# Design review: a minibinder for a Solimonas roadblock/LC7 protein

A lone aromatic residue, a phenylalanine in a loop beside a pair of aspartates, marked the binding site on this roadblock/LC7 domain-containing protein from Solimonas. Next to it lay a helical face of alanine, methionine and leucine, flanked by a lysine and an arginine.

Target sequence: MNAESLRQWALRHALPHLSQMRNDVPGLRGAVLASDDGFALAAAIDDTAPTAKLAAMAGAMYGLCAATAREAGLDGCRDIIVDGDSGKVVVMSIPDGGVHHLVLLVLVDAQSAFGHLLLQCRKCCVAIGEELGQYARAA

Starting design, an 85-residue minibinder: MKYEELLKKLEEQIERLSKNPEVDPANIFILYGAKVALGEALGEYPEDKEKAKRVARFGLIYFKKELPDEELLSVIKAFLEELES

Predicted complex (target, then binder):
Amino acid sequence: MNAESLRQWALRHALPHLSQMRNDVPGLRGAVLASDDGFALAAAIDDTAPTAKLAAMAGAMYGLCAATAREAGLDGCRDIIVDGDSGKVVVMSIPDGGVHHLVLLVLVDAQSAFGHLLLQCRKCCVAIGEELGQYARAA
Amino acid sequence: MKYEELLKKLEEQIERLSKNPEVDPANIFILYGAKVALGEALGEYPEDKEKAKRVARFGLIYFKKELPDEELLSVIKAFLEELES
């Protein structure tokens, strides 16, 4: 059994990816990595943001949407987009995590180049998934 | 207590809490997500039961801080005990 907790792993290995993305991608306001049951694992977001509530909502949102996709025969839920007047929320699952089921929640400005932002979010998810796969196999 | 009875009790708690204007609607949304995950444990896939355990553990921690309602917490604790038995 790996002695390092998933939260400590996330702070060391996932948070740098979140921080890099926030710094490099115009229009990205913040990102929260959560377990799909709702725990916040890492966040690159304003200190006043309700990070625990956002993580819990990301887990709930993904679970509800994955159930919807199952009922509709969609072969899973790839992305969730909440499209608001002042910005968007994107939720994506982390691929290839083994027994670790994680989701990424991203807050996006209304005027962003959304196609490029989605690509950067997915690249971040893939990178985290590759590191998570290494962590899960070491266990 | 039987798992189906616990699901019914959770529905009753969600209905009660949803009528309380002091309860943040986000927490009602999170509770509905938990109900779906807990209900999926009745299905045939073992991974759904494992996810239900994780959701119940999450709920005890999260709601103790964010919606500390004794009746709700008692129901969630009963779910976890049933799932771990």
């Amino acid at each position: 059994m790996n002695a390092e907790s998933l939260r400590q792993w996330a702070l060391r290995h996932a948070l740098p990816h979140l921080s890099q993305m926030r710094n490099d991608v115009p229009g990205l306001r913040g990102a929260v990595l959560a377990s799909d049951d709702g725990f916040a694992l890492a966040a690159a977001i304003d200190d006043t943001a309700p990070t625990a509530k956002l993580a819990a909502m990301a887990g709930a949102m993904y679970g509800l949407c994955a159930a919807t996709a199952r009922e509709a025969g969609l072969d899973g839920c790839r992305d969730i987009i909440v499209d608001g007047d002042s910005g968007k929320v994107v939720v994506m699952s982390i691929p290839d995590g083994g027994v670790h089921h994680l989701v990424l929640l991203v807050l996006v400005d209304a005027q962003s180049a959304f196609g490029h932002l989605l690509l950067q979010c997915r690249k971040c998810c893939v990178a985290i998934g590759e590191e998570l796969g290494q962590y899960a196999r070491a266990a | 207590m039987k798992y189906e009875e616990l699901l019914k009790k959770l529905e009753e708690q969600i209905e009660r809490l949803s009528k309380n204007p002091e309860v943040d609607p986000a927490n009602i949304f999170i509770l509905y997500g938990a109900k779906v995950a807990l209900g999926e444990a009745l299905g045939e896939y073992p991974e759904d039961k494992e996810k239900a355990k994780r959701v119940a553990r999450f709920g005890l921690i999260y709601f103790k801080k964010e919606l500390p309602d004794e009746e709700l917490l008692s129901v969630i604790k009963a779910f976890l005990e049933e799932l771990e038995s």

All structures and binding effects here were model predictions, not experimental findings. Every change was made to the binder, and each variant was built on and compared with the best design so far, called the template.

## p.Phe29Leu and p.Tyr62Trp

Phe29, in the binder's second helix, lay against target Ala60, Met61 and Leu64, while Tyr62, in the third, rested on target Ala56. Against the starting template, the variant won on predicted affinity by a wide margin and took its place.

Leu29 settled against target Met57 and Met61, and Trp62 covered target Ala52, Lys53 and Ala56, although binder Asp48 lost its salt bridge to target Arg70. Leucine may have fitted the flexible methionines well, and the larger indole probably buried more surface, but neither change was tested alone.

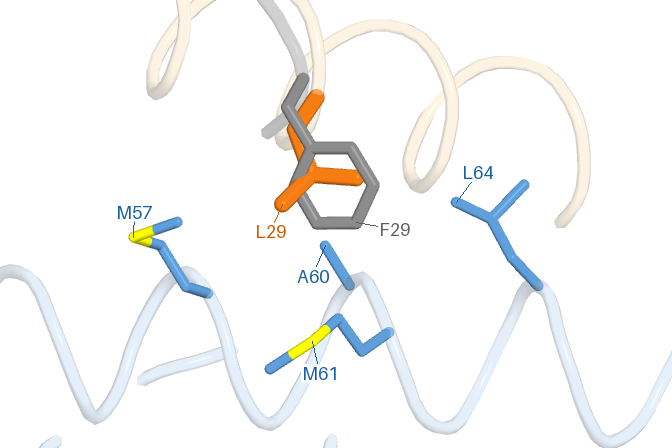
The p.Phe29Leu change near target Met57, Ala60, Met61 and Leu64, with the old side chain in gray, the new one in orange and target residues in blue. Only one of the repeated predictions is pictured each time, with dashes for its possible hydrogen bonds; a bond that most other predictions lack is treated as absent in the text.

## p.Phe58Ile

Phe58, in the binder's third helix, bridged the target's loop residues Asp37, Gly38 and Phe39 and its helical Ala56. Modelling indicated that isoleucine hurt binding badly, so the template stayed.

No reliable bound arrangement emerged. A shorter, branched side chain probably could not span loop and helix as the flat ring had.

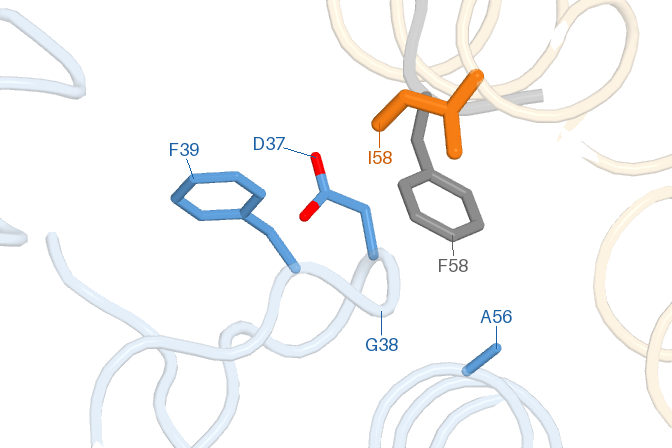
The p.Phe58Ile change beside target Asp37, Gly38, Phe39 and Ala56.

## p.Glu40Gln

Glu40, in the binder's second helix, formed a salt bridge with target Arg70. The predicted effect of the neutral amide was stronger binding, and this variant became the template.

Gln40 only brushed target Ala67 and Arg70, while binder Asp48 recovered its bridge to that arginine. One ion pair had in effect replaced another, so the contacts did not clearly explain the gain.

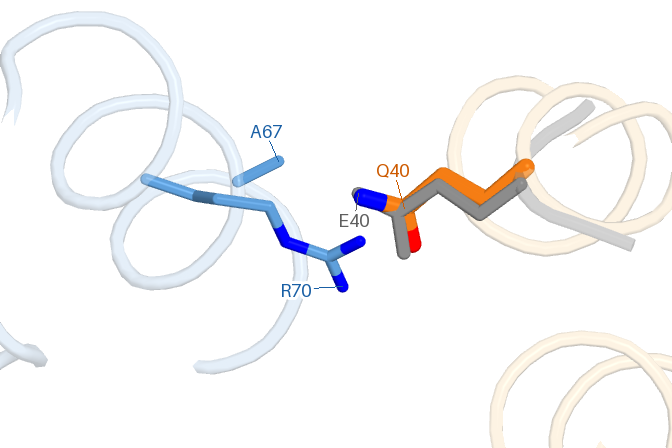
The p.Glu40Gln change near target Ala67 and Arg70.

## p.Ile30Phe and p.Gln40Glu

Ile30, in the binder's second helix, sat on target Ala56 and Met57, and Gln40 grazed target Ala67 and Arg70. With both replaced, the binder's computed hold was far looser, and neither change was kept.

The variant could not be placed with confidence. Restoring glutamate undid an earlier gain, and the phenyl ring may have crowded the target helix, but their shares could not be separated.

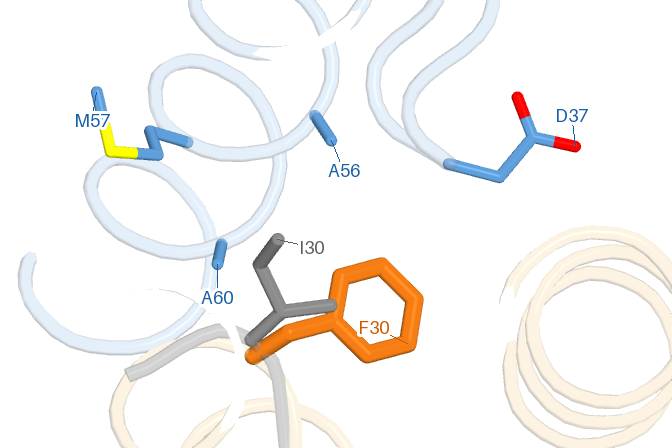
The p.Ile30Phe change among target Asp37, Ala56, Met57 and Ala60.

## p.Phe58Glu

This change put a carboxylate where the binder's ring had met target Asp37, Gly38, Phe39 and Ala56. The variant was expected to bind much less tightly, and the template stood.

Its position on the target was uncertain. Glutamate gave up the ring's packing and would have brought negative charge close to target Asp37, both plausible costs.

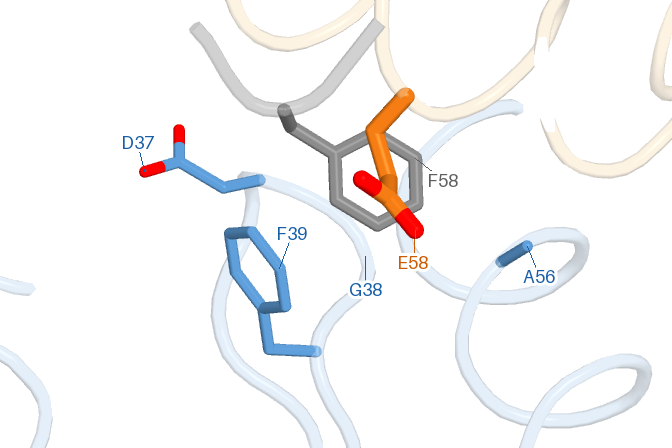
The p.Phe58Glu change with target Asp37, Gly38, Phe39 and Ala56.

## p.Tyr32Lys and p.Trp62Tyr

Tyr32, in the binder's second helix, made slight contact with target Leu64, and Trp62 covered target Ala52, Lys53 and Ala56. Against the template, this variant lost heavily on predicted affinity and was dropped.

Lys32 found no consistent partner, Tyr62 reached only target Ala56, and binder Leu29 came off target Met57. Reduced nonpolar coverage was a likely cause, though it could not be assigned to one change.

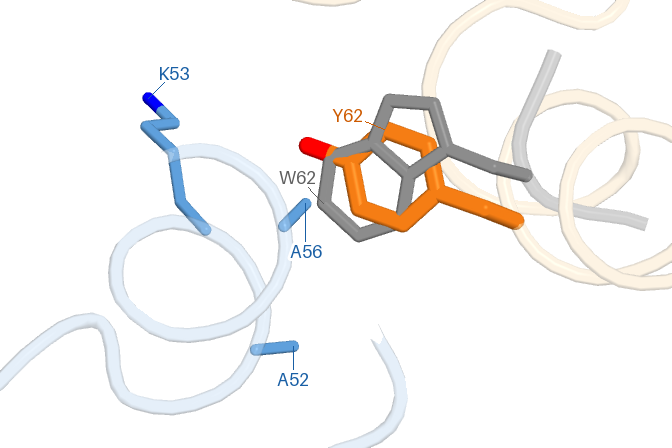
The p.Trp62Tyr change beside target Ala52, Lys53 and Ala56.

## p.Ile30Tyr

Here the binder's isoleucine, which packed against target Ala56 and Met57, was replaced on its own. In the model, tyrosine hurt binding severely, and Ile30 was retained.

Tyr30 hydrogen-bonded to the backbone of target Asp37 and lay on target Ala56 and Ala60, but no longer on Met57. Binder Leu29 also lost target Met61. The bulky ring apparently disturbed the methionine packing, a loss the new hydrogen bond did not offset.

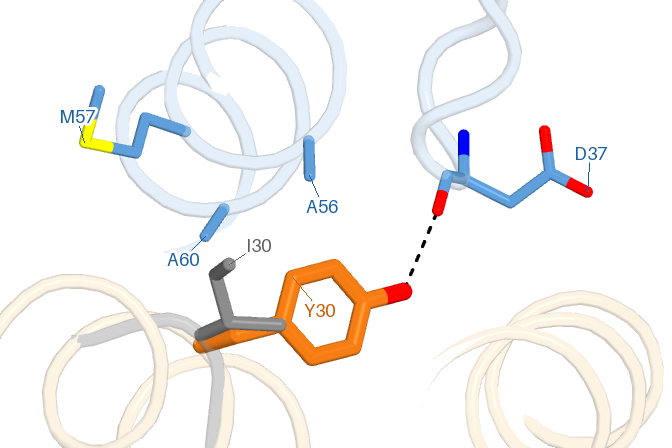
The p.Ile30Tyr change among target Asp37, Ala56, Met57 and Ala60.

## p.Asp24Tyr and p.Arg54Met

Asp24, in a binder loop, paired with target Lys53. Arg54, in the third helix, formed salt bridges with target Asp36 and Asp37 and also packed against the latter. The predicted effect of replacing both was much weaker binding, leaving the template unchanged.

No dependable complex was obtained. Neither new side chain carried a charge, so lost ion pairs probably contributed, in unknown proportion.

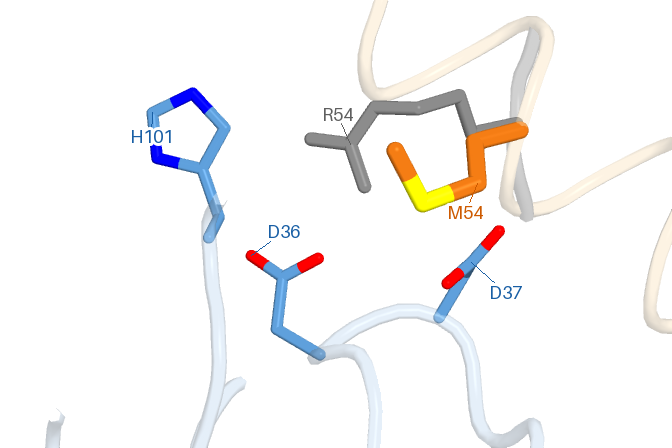
The p.Arg54Met change near target Asp36, Asp37 and His101, with the variant laid onto the earlier design's pose.

## p.Gly33Val

Gly33, in the binder's second helix, lightly touched target Ala60 and Leu64. With valine there, the modelled hold was far looser, and glycine stayed.

The binding mode was unresolved. Having no side chain, glycine probably let the helices approach closely, leaving little room for valine.

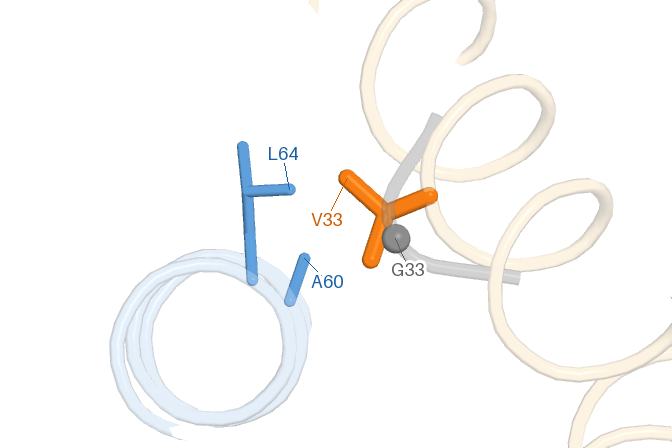
The p.Gly33Val change facing target Ala60 and Leu64.

## p.Gly33Leu

Leucine, which generally suits helices better than valine, next replaced the same glycine opposite target Ala60 and Leu64. This binder was predicted to bind much less tightly than the template and was set aside.

Again no trustworthy pose emerged. The shared result pointed to lack of space more than to helix preference.

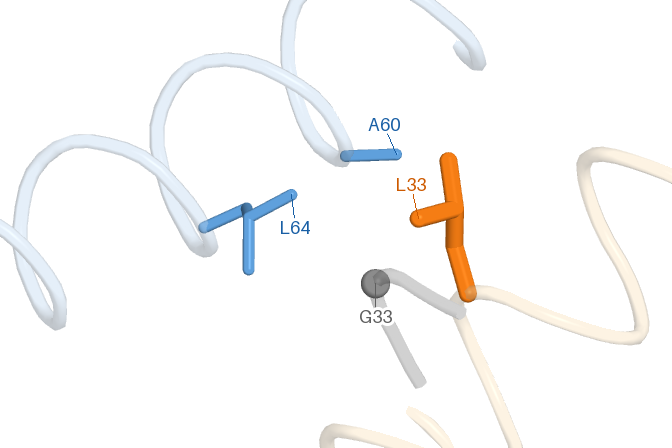
The p.Gly33Leu change facing target Ala60 and Leu64.

## p.Phe58Trp

This variant enlarged the binder's ring that contacted target Asp37, Gly38, Phe39 and Ala56. It lost to the template on computed affinity by a large margin, and Phe58 remained.

The model gave no convincing placement. Aromatic character alone seemed insufficient, and the indole was perhaps too broad for the space between loop and helix.

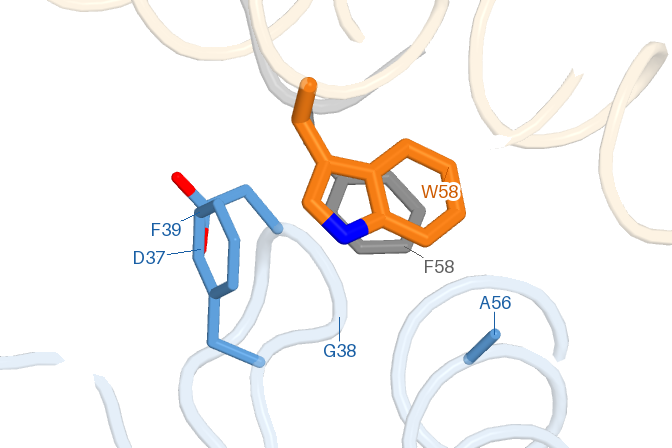
The p.Phe58Trp change beside target Asp37, Gly38, Phe39 and Ala56.

## p.Leu29Thr and p.Ile30Phe

Binder Leu29 contacted target Met57 and Met61, and its neighbor Ile30 contacted target Ala56 and Met57. Evaluated together, the changes greatly hurt predicted binding and were discarded.

The bound geometry was left in doubt. Threonine offered the methionines less nonpolar surface, while phenylalanine may have crowded the site as tyrosine seemed to. Either could have caused the loss.

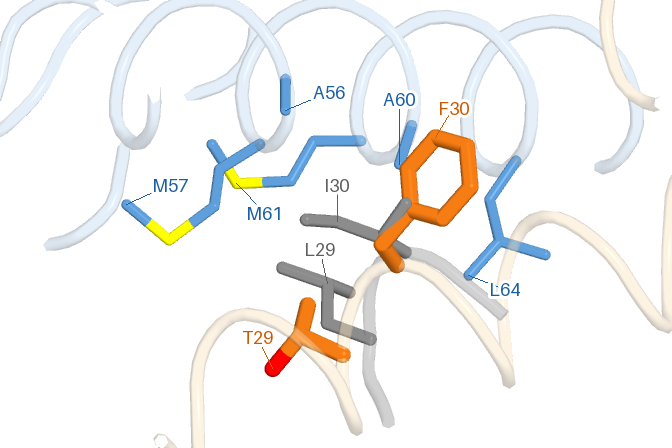
The p.Leu29Thr and p.Ile30Phe changes against target Ala56, Met57, Ala60, Met61 and Leu64.

## p.Gln40Ala and p.Phe58Leu

Binder Gln40 skimmed target Ala67 and Arg70, whereas Phe58 packed against target Asp37, Gly38, Phe39 and Ala56. The expected effect was much weaker binding, so the template was kept.

No well-defined complex resulted. The other substitutions at position 58 made the loss of phenylalanine the likelier cause, although alanine's contribution was not isolated.

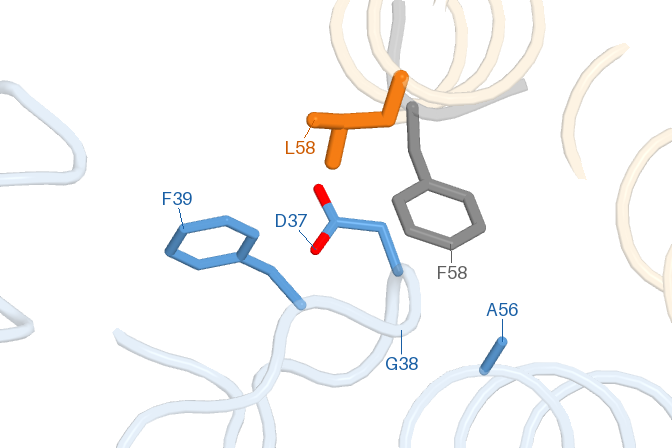
The p.Phe58Leu change with target Asp37, Gly38, Phe39 and Ala56.

## p.Asp48Ala and p.Trp62Tyr

Asp48, in the binder's third helix, paired with target Arg70, and Trp62 lay across target Ala52, Lys53 and Ala56. The two changes left the predicted hold far looser, and neither was carried forward.

The variant could not be positioned reliably. Tyrosine at 62 had already accompanied a large loss, so this result did not establish that the salt bridge was needed.

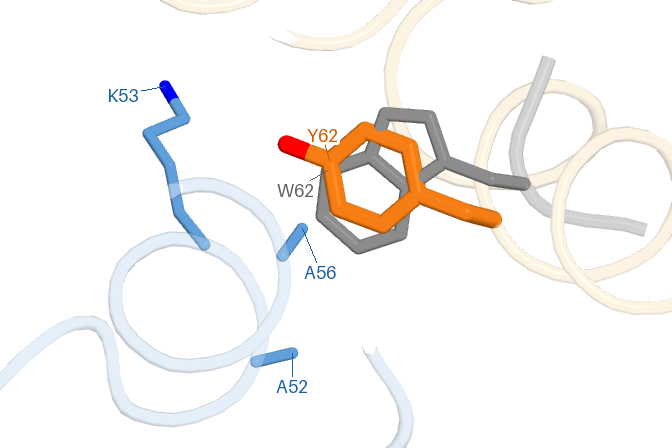
The p.Trp62Tyr change near target Ala52, Lys53 and Ala56.

## p.Lys51Arg and p.Trp62Gln

Lys51, in the binder's third helix, formed a salt bridge with target Asp36, while Trp62 packed against target Ala52, Lys53 and Ala56. Following these changes, the binder was expected to bind far less tightly, and the template remained.

The model settled on no firm arrangement. Arginine preserved the charge whereas glutamine removed a broad nonpolar surface, making the latter the more plausible, though unproven, cause.

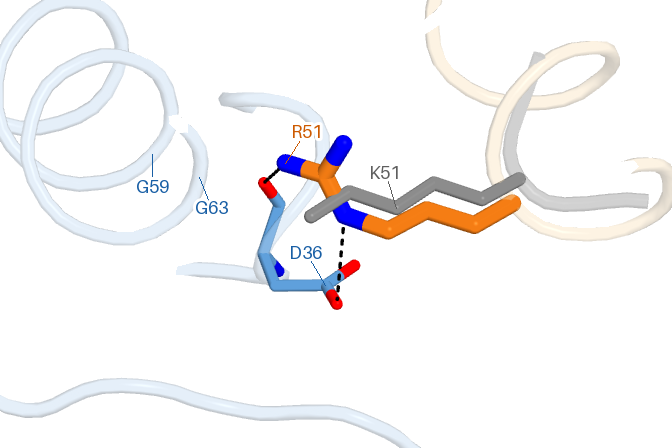
The p.Lys51Arg change near target Asp36, Gly59 and Gly63.

## p.Tyr32Glu and p.Asp48Arg

Binder Tyr32 only grazed target Leu64, and Asp48 was bridged to target Arg70. Against the template, this variant won on predicted affinity and replaced it.

Glu32 packed against target Leu64, presumably through its methylene groups. Arg48 sat close to target Arg70, a like-charge pairing that would normally be unfavorable. The contacts did not fully explain the gain, and neither change could be credited alone.

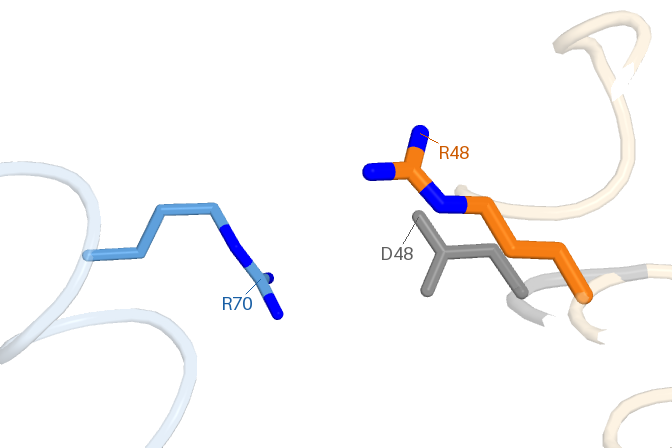
The p.Asp48Arg change next to target Arg70.

## What the target wants from a binder

The best design carried p.Phe29Leu, p.Tyr32Glu, p.Glu40Gln, p.Asp48Arg and p.Tyr62Trp. It had a confidently modelled interface and was predicted to bind far better than the starting design.

Final sequence: MKYEELLKKLEEQIERLSKNPEVDPANILILEGAKVALGQALGEYPERKEKAKRVARFGLIWFKKELPDEELLSVIKAFLEELES

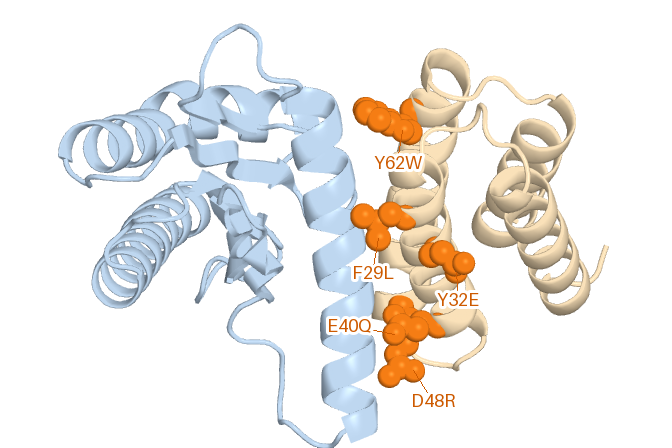
The whole final complex, with the target in pale blue, the binder in pale orange and side chains that differ from the start as orange spheres.

The predictions favored a closely fitted nonpolar center. Binder position 58 called for phenylalanine between the target's Asp37–Phe39 loop and Ala56, with Val55 and Ile61 also resting on that loop. Aliphatic Leu29 and Ile30, alongside Ala26, suited the target's methionine-rich face, and Gly33 appeared to allow a close approach. Tryptophan was preferred at 62, over target Ala52, Lys53 and Ala56, although it was only ever changed alongside another residue.

At the rim, the favored design kept Lys51 and Arg54 against the target's loop aspartates and Asp24 against target Lys53, none tested singly. Salt bridges to target Arg70 appeared dispensable: glutamine was preferred to glutamate at binder position 40, and Arg48 was tolerated together with Glu32.

The predictions argued against replacing Phe58, adding bulk at 33, placing aromatic rings at 30 or shrinking Trp62. They left the most freedom at the binder's edge near target Leu64 and Arg70.